Side-chain changes in an antibody Fv modelled against the CS domain of NudC domain-containing protein 2

The target is the CS domain of mouse NudC domain-containing protein 2, with the sequence: CGTPWGQWYQTLEEVFIEVQVPPGTRAQDIQCGLQSRHVALAVGGREILKGKLFDSTIADEGTWTLEDRKMVRIVLTKTKRDAANCWTSLL

The site considered here spans several β-strands and their adjoining loops. The binder is an antibody Fv, which starts as: VH: QITLKESGPTLVKPTQTLTLTCTFSGFSLSTDKVDVSWIRQPPGKALEWLASIHDNDNKVYNPSLKSRLTVTKDTSKNQVVLTMTNMDPVDTATYYCAREESTGFDYWGQGTLVTVSS VL: DIQMTQSPSSLSTSVGDRVTITCRASQDVFRFLAWYQQKPGKAPKLLIYDASTLQSGVASRFSGSGSGTDFTFTISSLQPEDVATYFCQQGKDDLFTFGQGTKLEIK

All structures and effects on binding come from a predictive model, not from measurement. Binder residues are marked HC (heavy chain) or LC (light chain) and numbered sequentially along each chain; unmarked residues belong to the target. Each trial alters the incumbent, the best design so far. At first this is the starting Fv, which the model cannot place reliably on the target.

Trial 1 combines HC His54→Glu, LC Phe32→His and LC Asp94→Ile, in CDRs H2, L1 and L3, where the original residues have no assignable contacts. The variant ranks as poorly as the start. Moving an acid from one chain to the other and making a ring more polar leaves the placement uncertain.

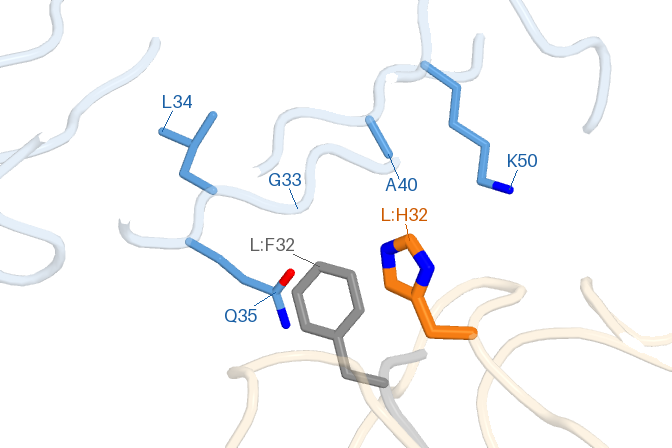
LC Phe32→His is shown with Gly33, Leu34, Gln35, Ala40 and Lys50, with the old side chain gray, the new one orange and target residues blue. These views use one predicted model apiece and draw its polar contacts as dashes; some don't hold up in repeat predictions, and the text doesn't count them.

Trial 2 puts neutral polar side chains in place of an acid and two rings: HC Asp55→Gln, LC Phe30→Asn and LC Phe32→Ser. Predicted binding is no better, and no dependable interface emerges.

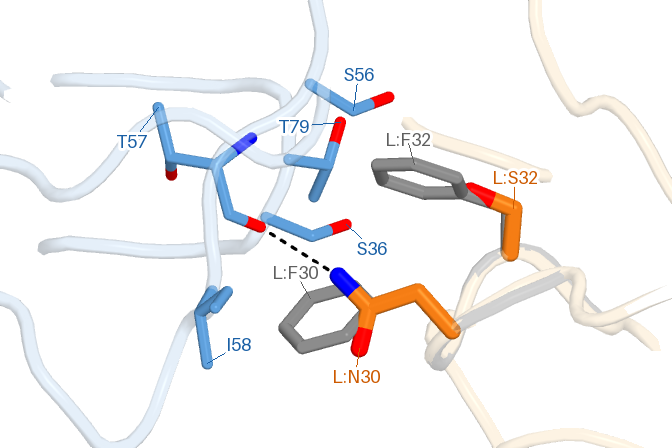
LC Phe30→Asn and LC Phe32→Ser appear near Ser36, Ser56 and Ile58, with the old binder overlaid on the new pose.

Trial 3 removes three acids through HC Asp55→Trp, LC Asp93→Tyr and LC Asp94→Ser. It ranks level with the start, so shedding this negative charge does not appear sufficient to settle the Fv.

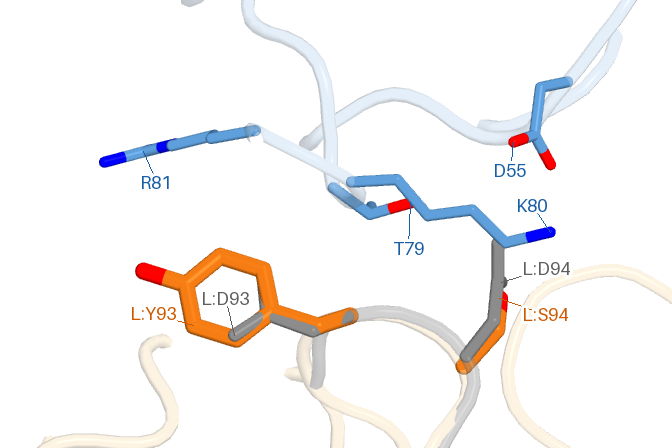
LC Asp93→Tyr and LC Asp94→Ser appear near target Asp55, Lys80 and Arg81, with the old binder overlaid on the new pose.

Trial 4 introduces HC Asn56→Tyr, HC Ser102→Tyr and LC Phe30→Met. The result is an equally poor predicted binder. Although tyrosine is common in antibody interfaces, the orientation remains unresolved.

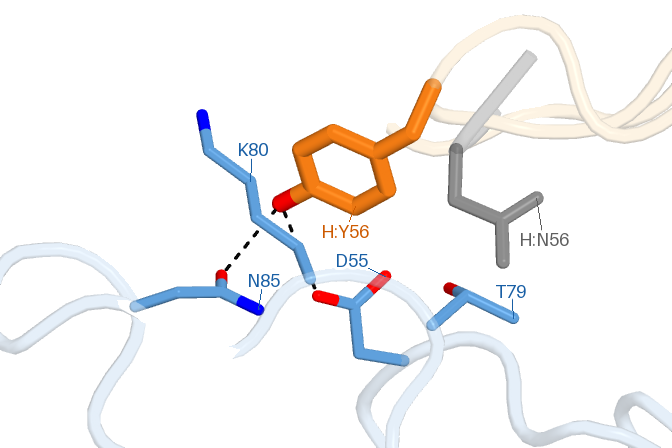
HC Asn56→Tyr appears near target Asp55, Thr79 and Lys80, with the old binder overlaid on the new pose.

Trial 5 adds large rings to CDRs H1 and L1 with HC Val34→Trp, HC Asp35→Trp and LC Phe30→Trp. The ranking does not move. Extra aromatic surface yields no reliable placement, and the start remains the incumbent.

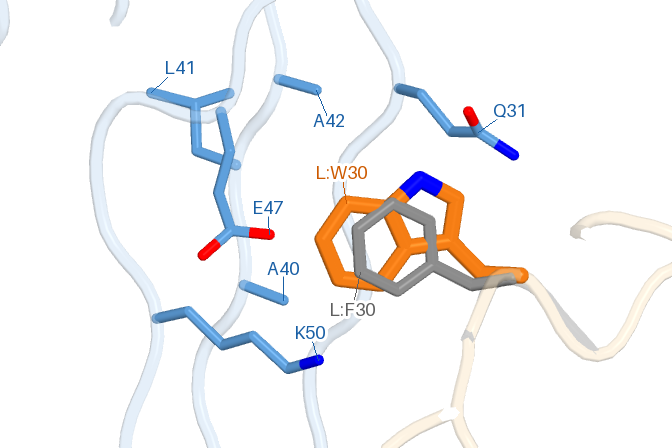
LC Phe30→Trp appears near Gln31, Ala40 and Lys50, with the old binder overlaid on the new pose.

Trial 6 lengthens an amide with HC Asn58→Gln and neutralizes an acid with LC Asp94→Asn. This design ranks better and becomes the incumbent. It adopts a defined pose, in which HC Gln58 hydrogen-bonds to Ser56 and LC Asn94 grazes the stretch from Gln35 to His38. The longer reach of glutamine may help, but the trial does not separate the two changes.

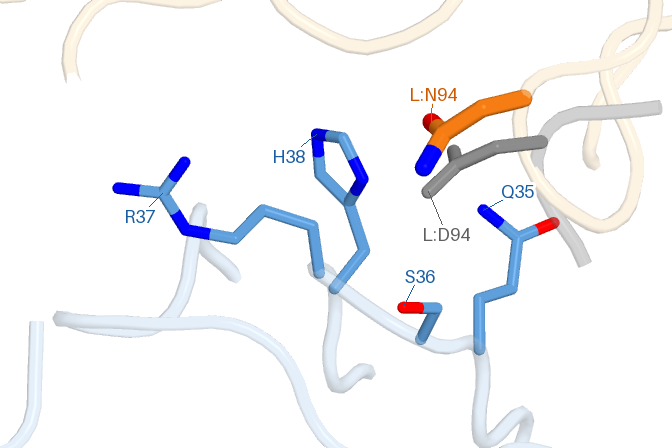
LC Asp94→Asn is shown with Gln35, Ser36, Arg37 and His38.

Trial 7 makes HC Ser102→Gln, LC Asp50→Tyr and LC Asp93→Gly. In the incumbent, HC Ser102 brushes His38, LC Asp50 forms a salt bridge with Lys50, and LC Asp93 has a backbone hydrogen bond to Gln35. The combination is computed to be unfavorable, and the placement becomes uncertain again. Plausibly, Lys50 loses its countercharge while glycine loosens CDR L3.

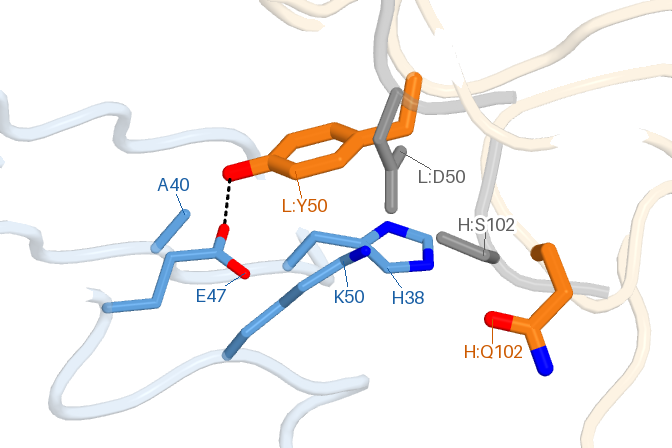
LC Asp50→Tyr and HC Ser102→Gln are shown with His38, Ala40, Glu47 and Lys50.

Trial 8 tests LC Phe32→Trp, LC Asp93→Asn and LC Leu95→Gln. The phenylalanine lies against Gly33 and Gln35, the aspartate has its backbone bond to Gln35, and the leucine has no consistent partner. The variant is a better predicted binder, and all three changes are kept. LC Trp32 preserves the packing and adds a hydrogen bond to Gln35, LC Asn93 retains the backbone bond, and LC Phe30 now rests on Ala40. An indole may suit this spot because it can cover the flat surface at a glycine while also donating a hydrogen bond, though its contribution is not isolated.

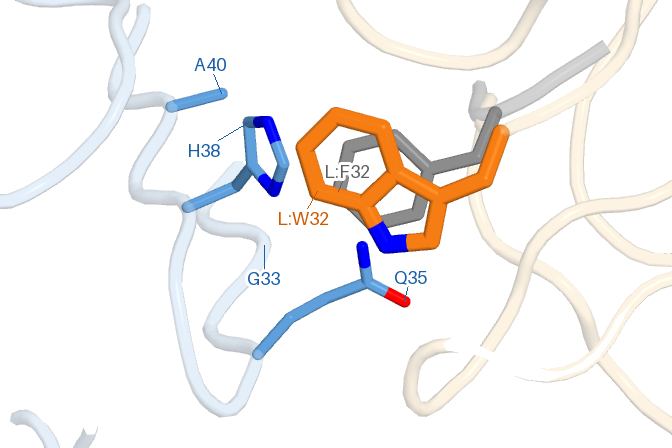
LC Phe32→Trp is shown with Gly33, Gln35, His38 and Ala40.

Trial 9 pairs LC Asn94→Asp, at a residue lightly touching Ser36 and Arg37, with LC Gln95→Val, at one without lasting contact. The design ranks about the same and is not adopted. Both new residues stay peripheral, and LC Asp50 no longer packs against Lys50. Since the original aspartate is tolerated here, the gain in trial 6 may owe more to HC Gln58, although the backgrounds differ.

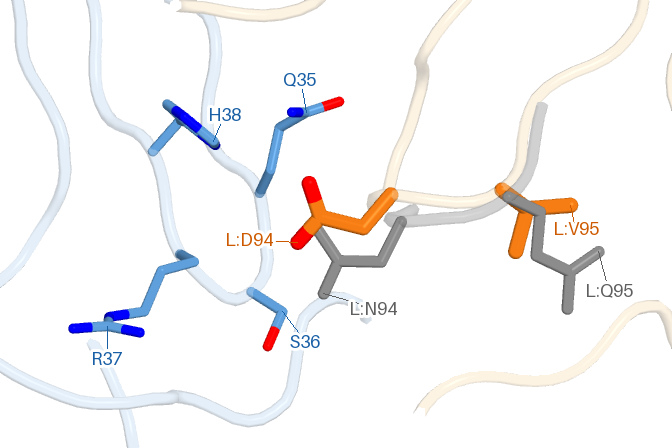
LC Asn94→Asp and LC Gln95→Val are shown with Gln35, Ser36, Arg37 and His38.

Trial 10 applies LC Asp50→Glu to the partner of Lys50 and LC Lys92→Ser to a residue skimming Gln35. This variant is expected to be a weaker binder. Glutamate keeps the salt bridge, and serine still skims Gln35. Elsewhere, packing on His38 and a backbone bond from LC Gly91 to Gln35 appear, but HC Asn56 stops packing against Arg37 and LC Asn93 loses its bond to Gln35. The Fv may shift slightly, though this mixed exchange does not clearly explain the decline.

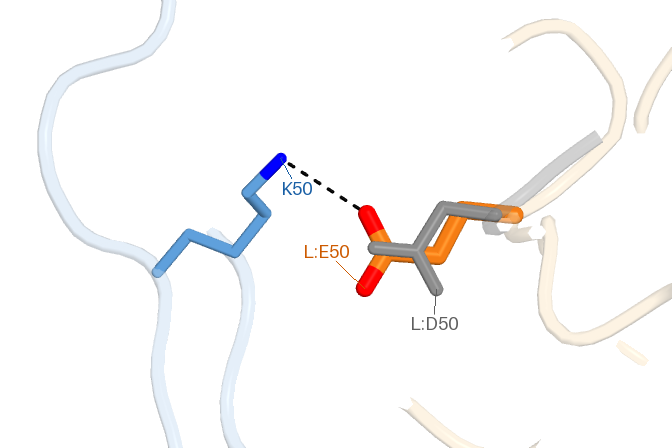
LC Asp50→Glu is shown with Lys50.

Trial 11 comprises HC His54→Gln, HC Ser102→Arg and HC Gly104→Ala. The histidine only just reaches Arg37, the serine brushes His38, and the glycine has no regular contact. The set is computed to be favorable and is carried forward. HC Gln54 hydrogen-bonds to Arg37, while the other two positions gain no contact. HC Thr103 and LC Trp32 now press against His38, and LC Gly91 makes a backbone bond to Gln35. A flexible amide is a reasonable acceptor for arginine, but the CDR H3 changes could also help by shaping their loop.

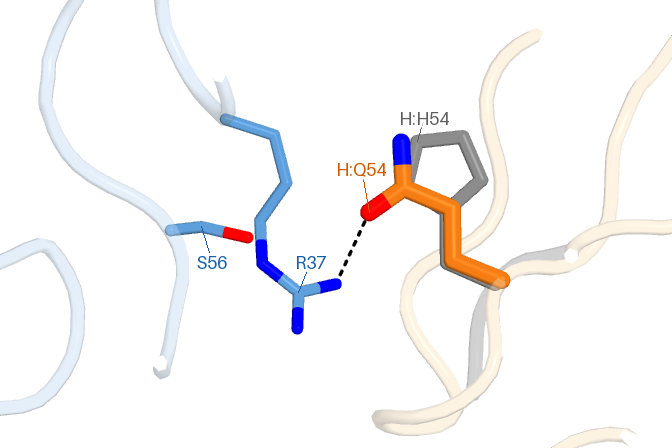
HC His54→Gln is shown with Arg37 and Ser56.

Trial 12 lengthens three amides: HC Asn56→Gln, LC Asn93→Gln and LC Asn94→Gln. HC Asn56 hydrogen-bonds to target Arg37, Asp55 and Ser56, and both LC residues make backbone bonds to Gln35. Predicted binding is essentially unchanged, so the incumbent stays. HC Gln56 instead lies against target Asp55 with a backbone bond to Lys80, LC Gln94 bonds to Ser36, and LC Gln93 disengages. The bonds from HC Lys33 to Lys52 and HC Gln58 to Ser56 are lost. Gains and losses appear to cancel.

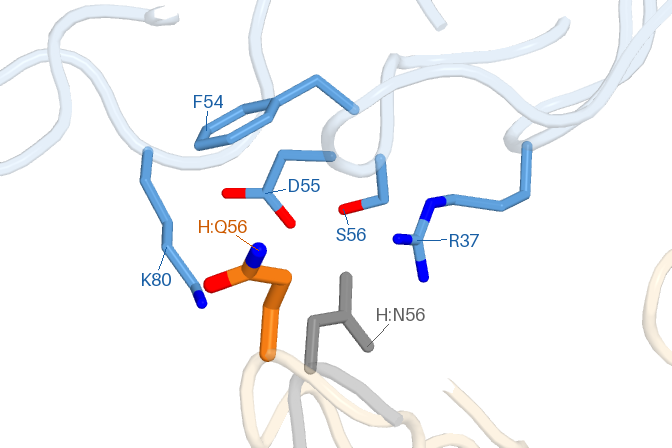
HC Asn56→Gln is shown with target Arg37, Phe54, Asp55, Ser56 and Lys80.

Trial 13 introduces LC Phe30→His, LC Lys92→His and LC Asn94→His. The phenylalanine covers Gln31, Cys32, Gly33 and Ala40, the lysine skims Gln35, and the asparagine has its backbone bond there. The design ranks far worse and has no trustworthy placement. A smaller, more polar ring may cover the strand surface poorly, although the CDR L3 changes could share the responsibility.

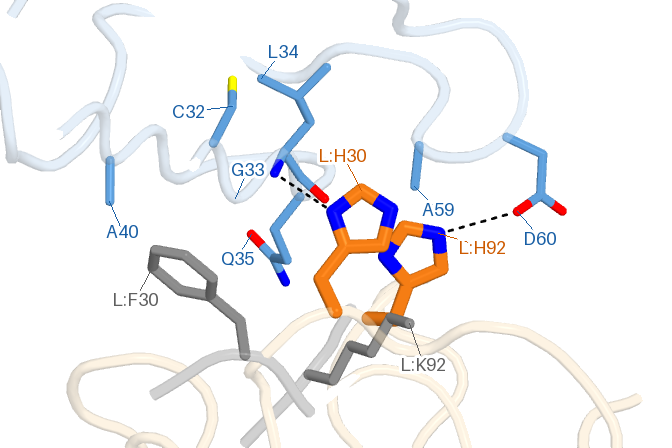
LC Phe30→His and LC Lys92→His are shown with Cys32, Gly33, Gln35 and Ala40.

Trial 14 makes HC Gln58→Lys, HC Arg102→Thr and LC Asn94→Asp, at residues that respectively bond to Ser56, brush His38 and bond to Gln35. It gives a slightly poorer predicted binder. HC Lys58 bonds to Ser36 instead, HC Thr102 has no stable contact, and LC Asp94 merely grazes the target. LC Trp32 also leaves His38, and LC Gly91 loses its bond to Gln35. The looser fit around Gln35 may account for the small cost.

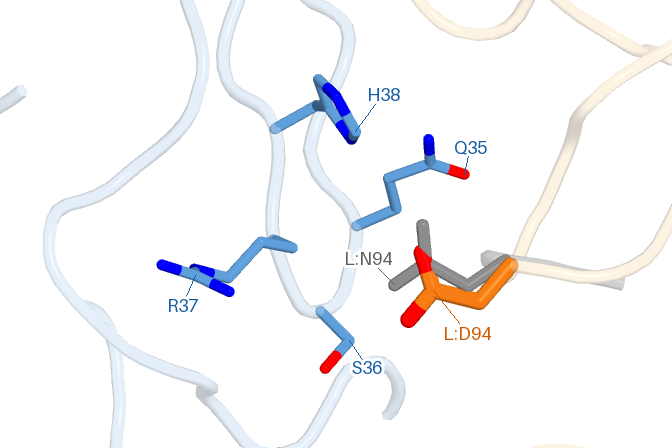
LC Asn94→Asp is shown with Gln35, Ser36, Arg37 and His38.

Trial 15 combines HC Val34→Tyr, LC Phe30→Tyr and LC Trp32→Val. The valine lightly touches Lys52, the phenylalanine covers the patch around Gly33, and the tryptophan spans Gly33, Leu34, Gln35 and His38. The variant is expected to be a much weaker binder, and its orientation is unresolved. Valine probably cannot fill the space left by the indole, and the added hydroxyl at LC 30 may also fit badly.

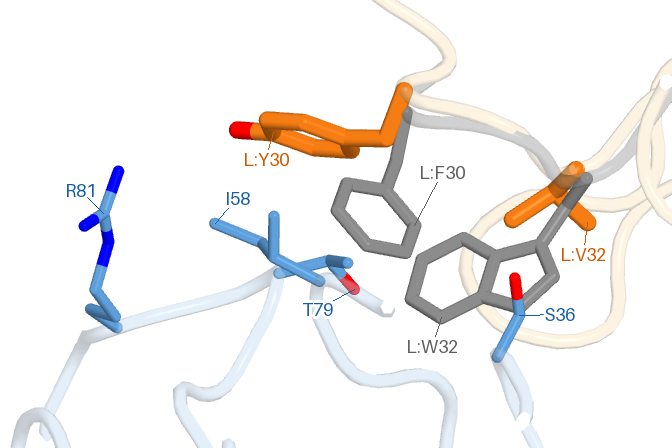
LC Phe30→Tyr and LC Trp32→Val appear near Ser36, Ile58, Thr79 and Arg81, with the old binder overlaid on the new pose.

Trial 16 alters CDR H2 with HC Asp55→Thr, HC Asn56→Tyr and HC Gln58→His. The aspartate forms salt bridges with Arg37 and Lys52, the asparagine bonds to target Arg37, Asp55 and Ser56, and the glutamine bonds to Ser56. The result ranks worse. HC Thr55 hydrogen-bonds to Arg37, HC Tyr56 lies against target Phe54 and Asp55 with a backbone bond to Lys80, and HC His58 keeps the Ser56 bond. HC Asp35 gains a salt bridge to Arg37, but HC Gln54 releases that residue. The new contacts seem not to repay the lost charge pairing and hydrogen bonds.

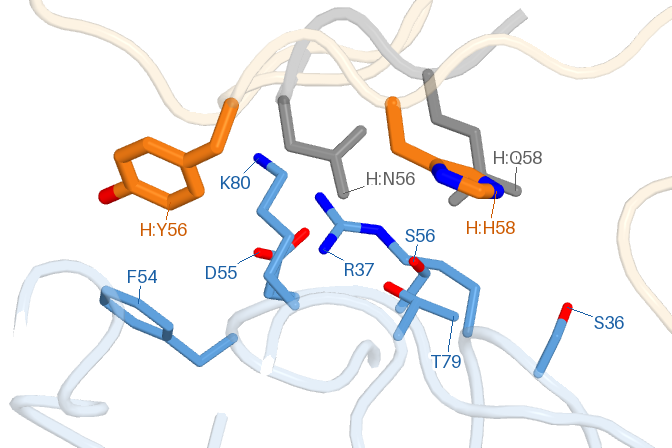
HC Asn56→Tyr and HC Gln58→His are shown with target Arg37, Phe54, Asp55, Ser56, Thr79 and Lys80.

Trial 17 tests HC Thr103→His, LC Lys92→Tyr and LC Asn93→Ser. The threonine sits against His38, while the lysine skims Gln35 and the asparagine has a backbone bond to it. These changes are computed to be strongly unfavorable, leaving no dependable interface. The new rings may crowd the region around Gln35 and His38, but there are no reliable contacts to confirm this.

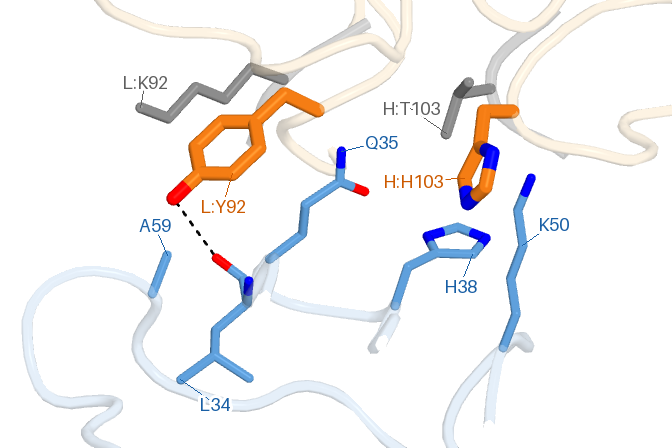
LC Lys92→Tyr and HC Thr103→His are shown with Leu34, Gln35, His38, Lys50 and Ala59.

Trial 18 pairs HC Val34→Tyr, at the fringe of Lys52, with LC Asn93→Leu, at a backbone bond to Gln35. The design is a poorer predicted binder. The tyrosine gains no contact, and the leucine only grazes Gln35. LC Asn94 trades its backbone bond for another hydrogen bond to Gln35, and LC Arg31 comes close to the like-charged Lys50. Disturbed backbone bonding and repulsion are plausible causes. Because the pose survives, HC Tyr34 alone is unlikely to explain trial 15.

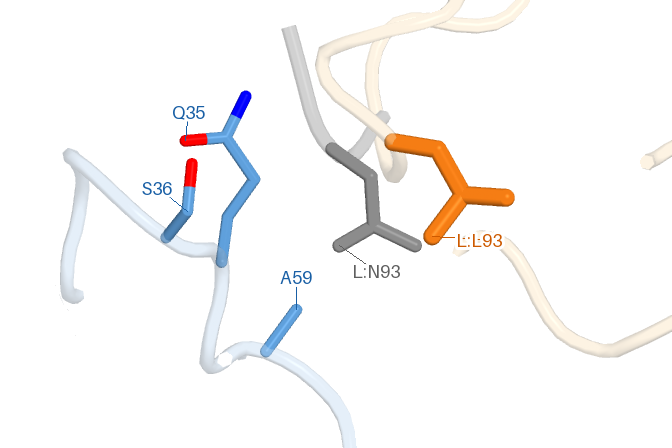
LC Asn93→Leu is shown with Gln35, Ser36 and Ala59.

The best design overall is the one from trial 11: VH: QITLKESGPTLVKPTQTLTLTCTFSGFSLSTDKVDVSWIRQPPGKALEWLASIQDNDQKVYNPSLKSRLTVTKDTSKNQVVLTMTNMDPVDTATYYCAREERTAFDYWGQGTLVTVSS VL: DIQMTQSPSSLSTSVGDRVTITCRASQDVFRWLAWYQQKPGKAPKLLIYDASTLQSGVASRFSGSGSGTDFTFTISSLQPEDVATYFCQQGKNNQFTFGQGTKLEIK

It carries HC His54→Gln, HC Asn58→Gln, HC Ser102→Arg, HC Gly104→Ala, LC Phe32→Trp, LC Asp93→Asn, LC Asp94→Asn and LC Leu95→Gln. It ranks far better than the start, and its interface is predicted with moderate confidence.

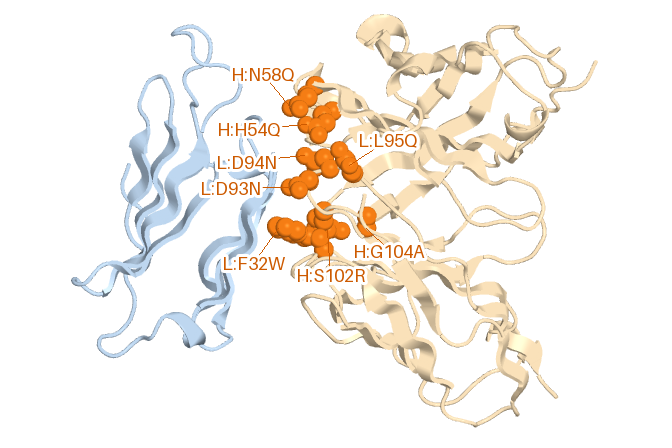
The final complex is shown with the target pale blue, the binder pale orange and side chains that differ from the start as orange spheres.

The predictions favor aromatic cover over the strand around Gly33, supplied by LC Phe30 and LC Trp32, with the compact HC Thr103 against His38. They favor a CDR L3 that makes backbone hydrogen bonds to Gln35 from LC Gly91, LC Asn93 and LC Asn94. The target's basic residues are met by acids: LC Asp50 for Lys50, HC Asp35 for Lys52, and HC Asp55 for both Arg37 and Lys52. Amides at HC 54, 56 and 58 bond to Arg37, Ser56 or both, and HC Lys33 bonds to the backbone of Lys52.

Because every trial changes several residues, the cautions apply to combinations. The predictions disfavor sets that put smaller or more polar residues at LC 30 and 32, remove the acid at LC 50 or HC 55, place rings at LC 92 and HC 103, or put glycine or leucine at LC 93.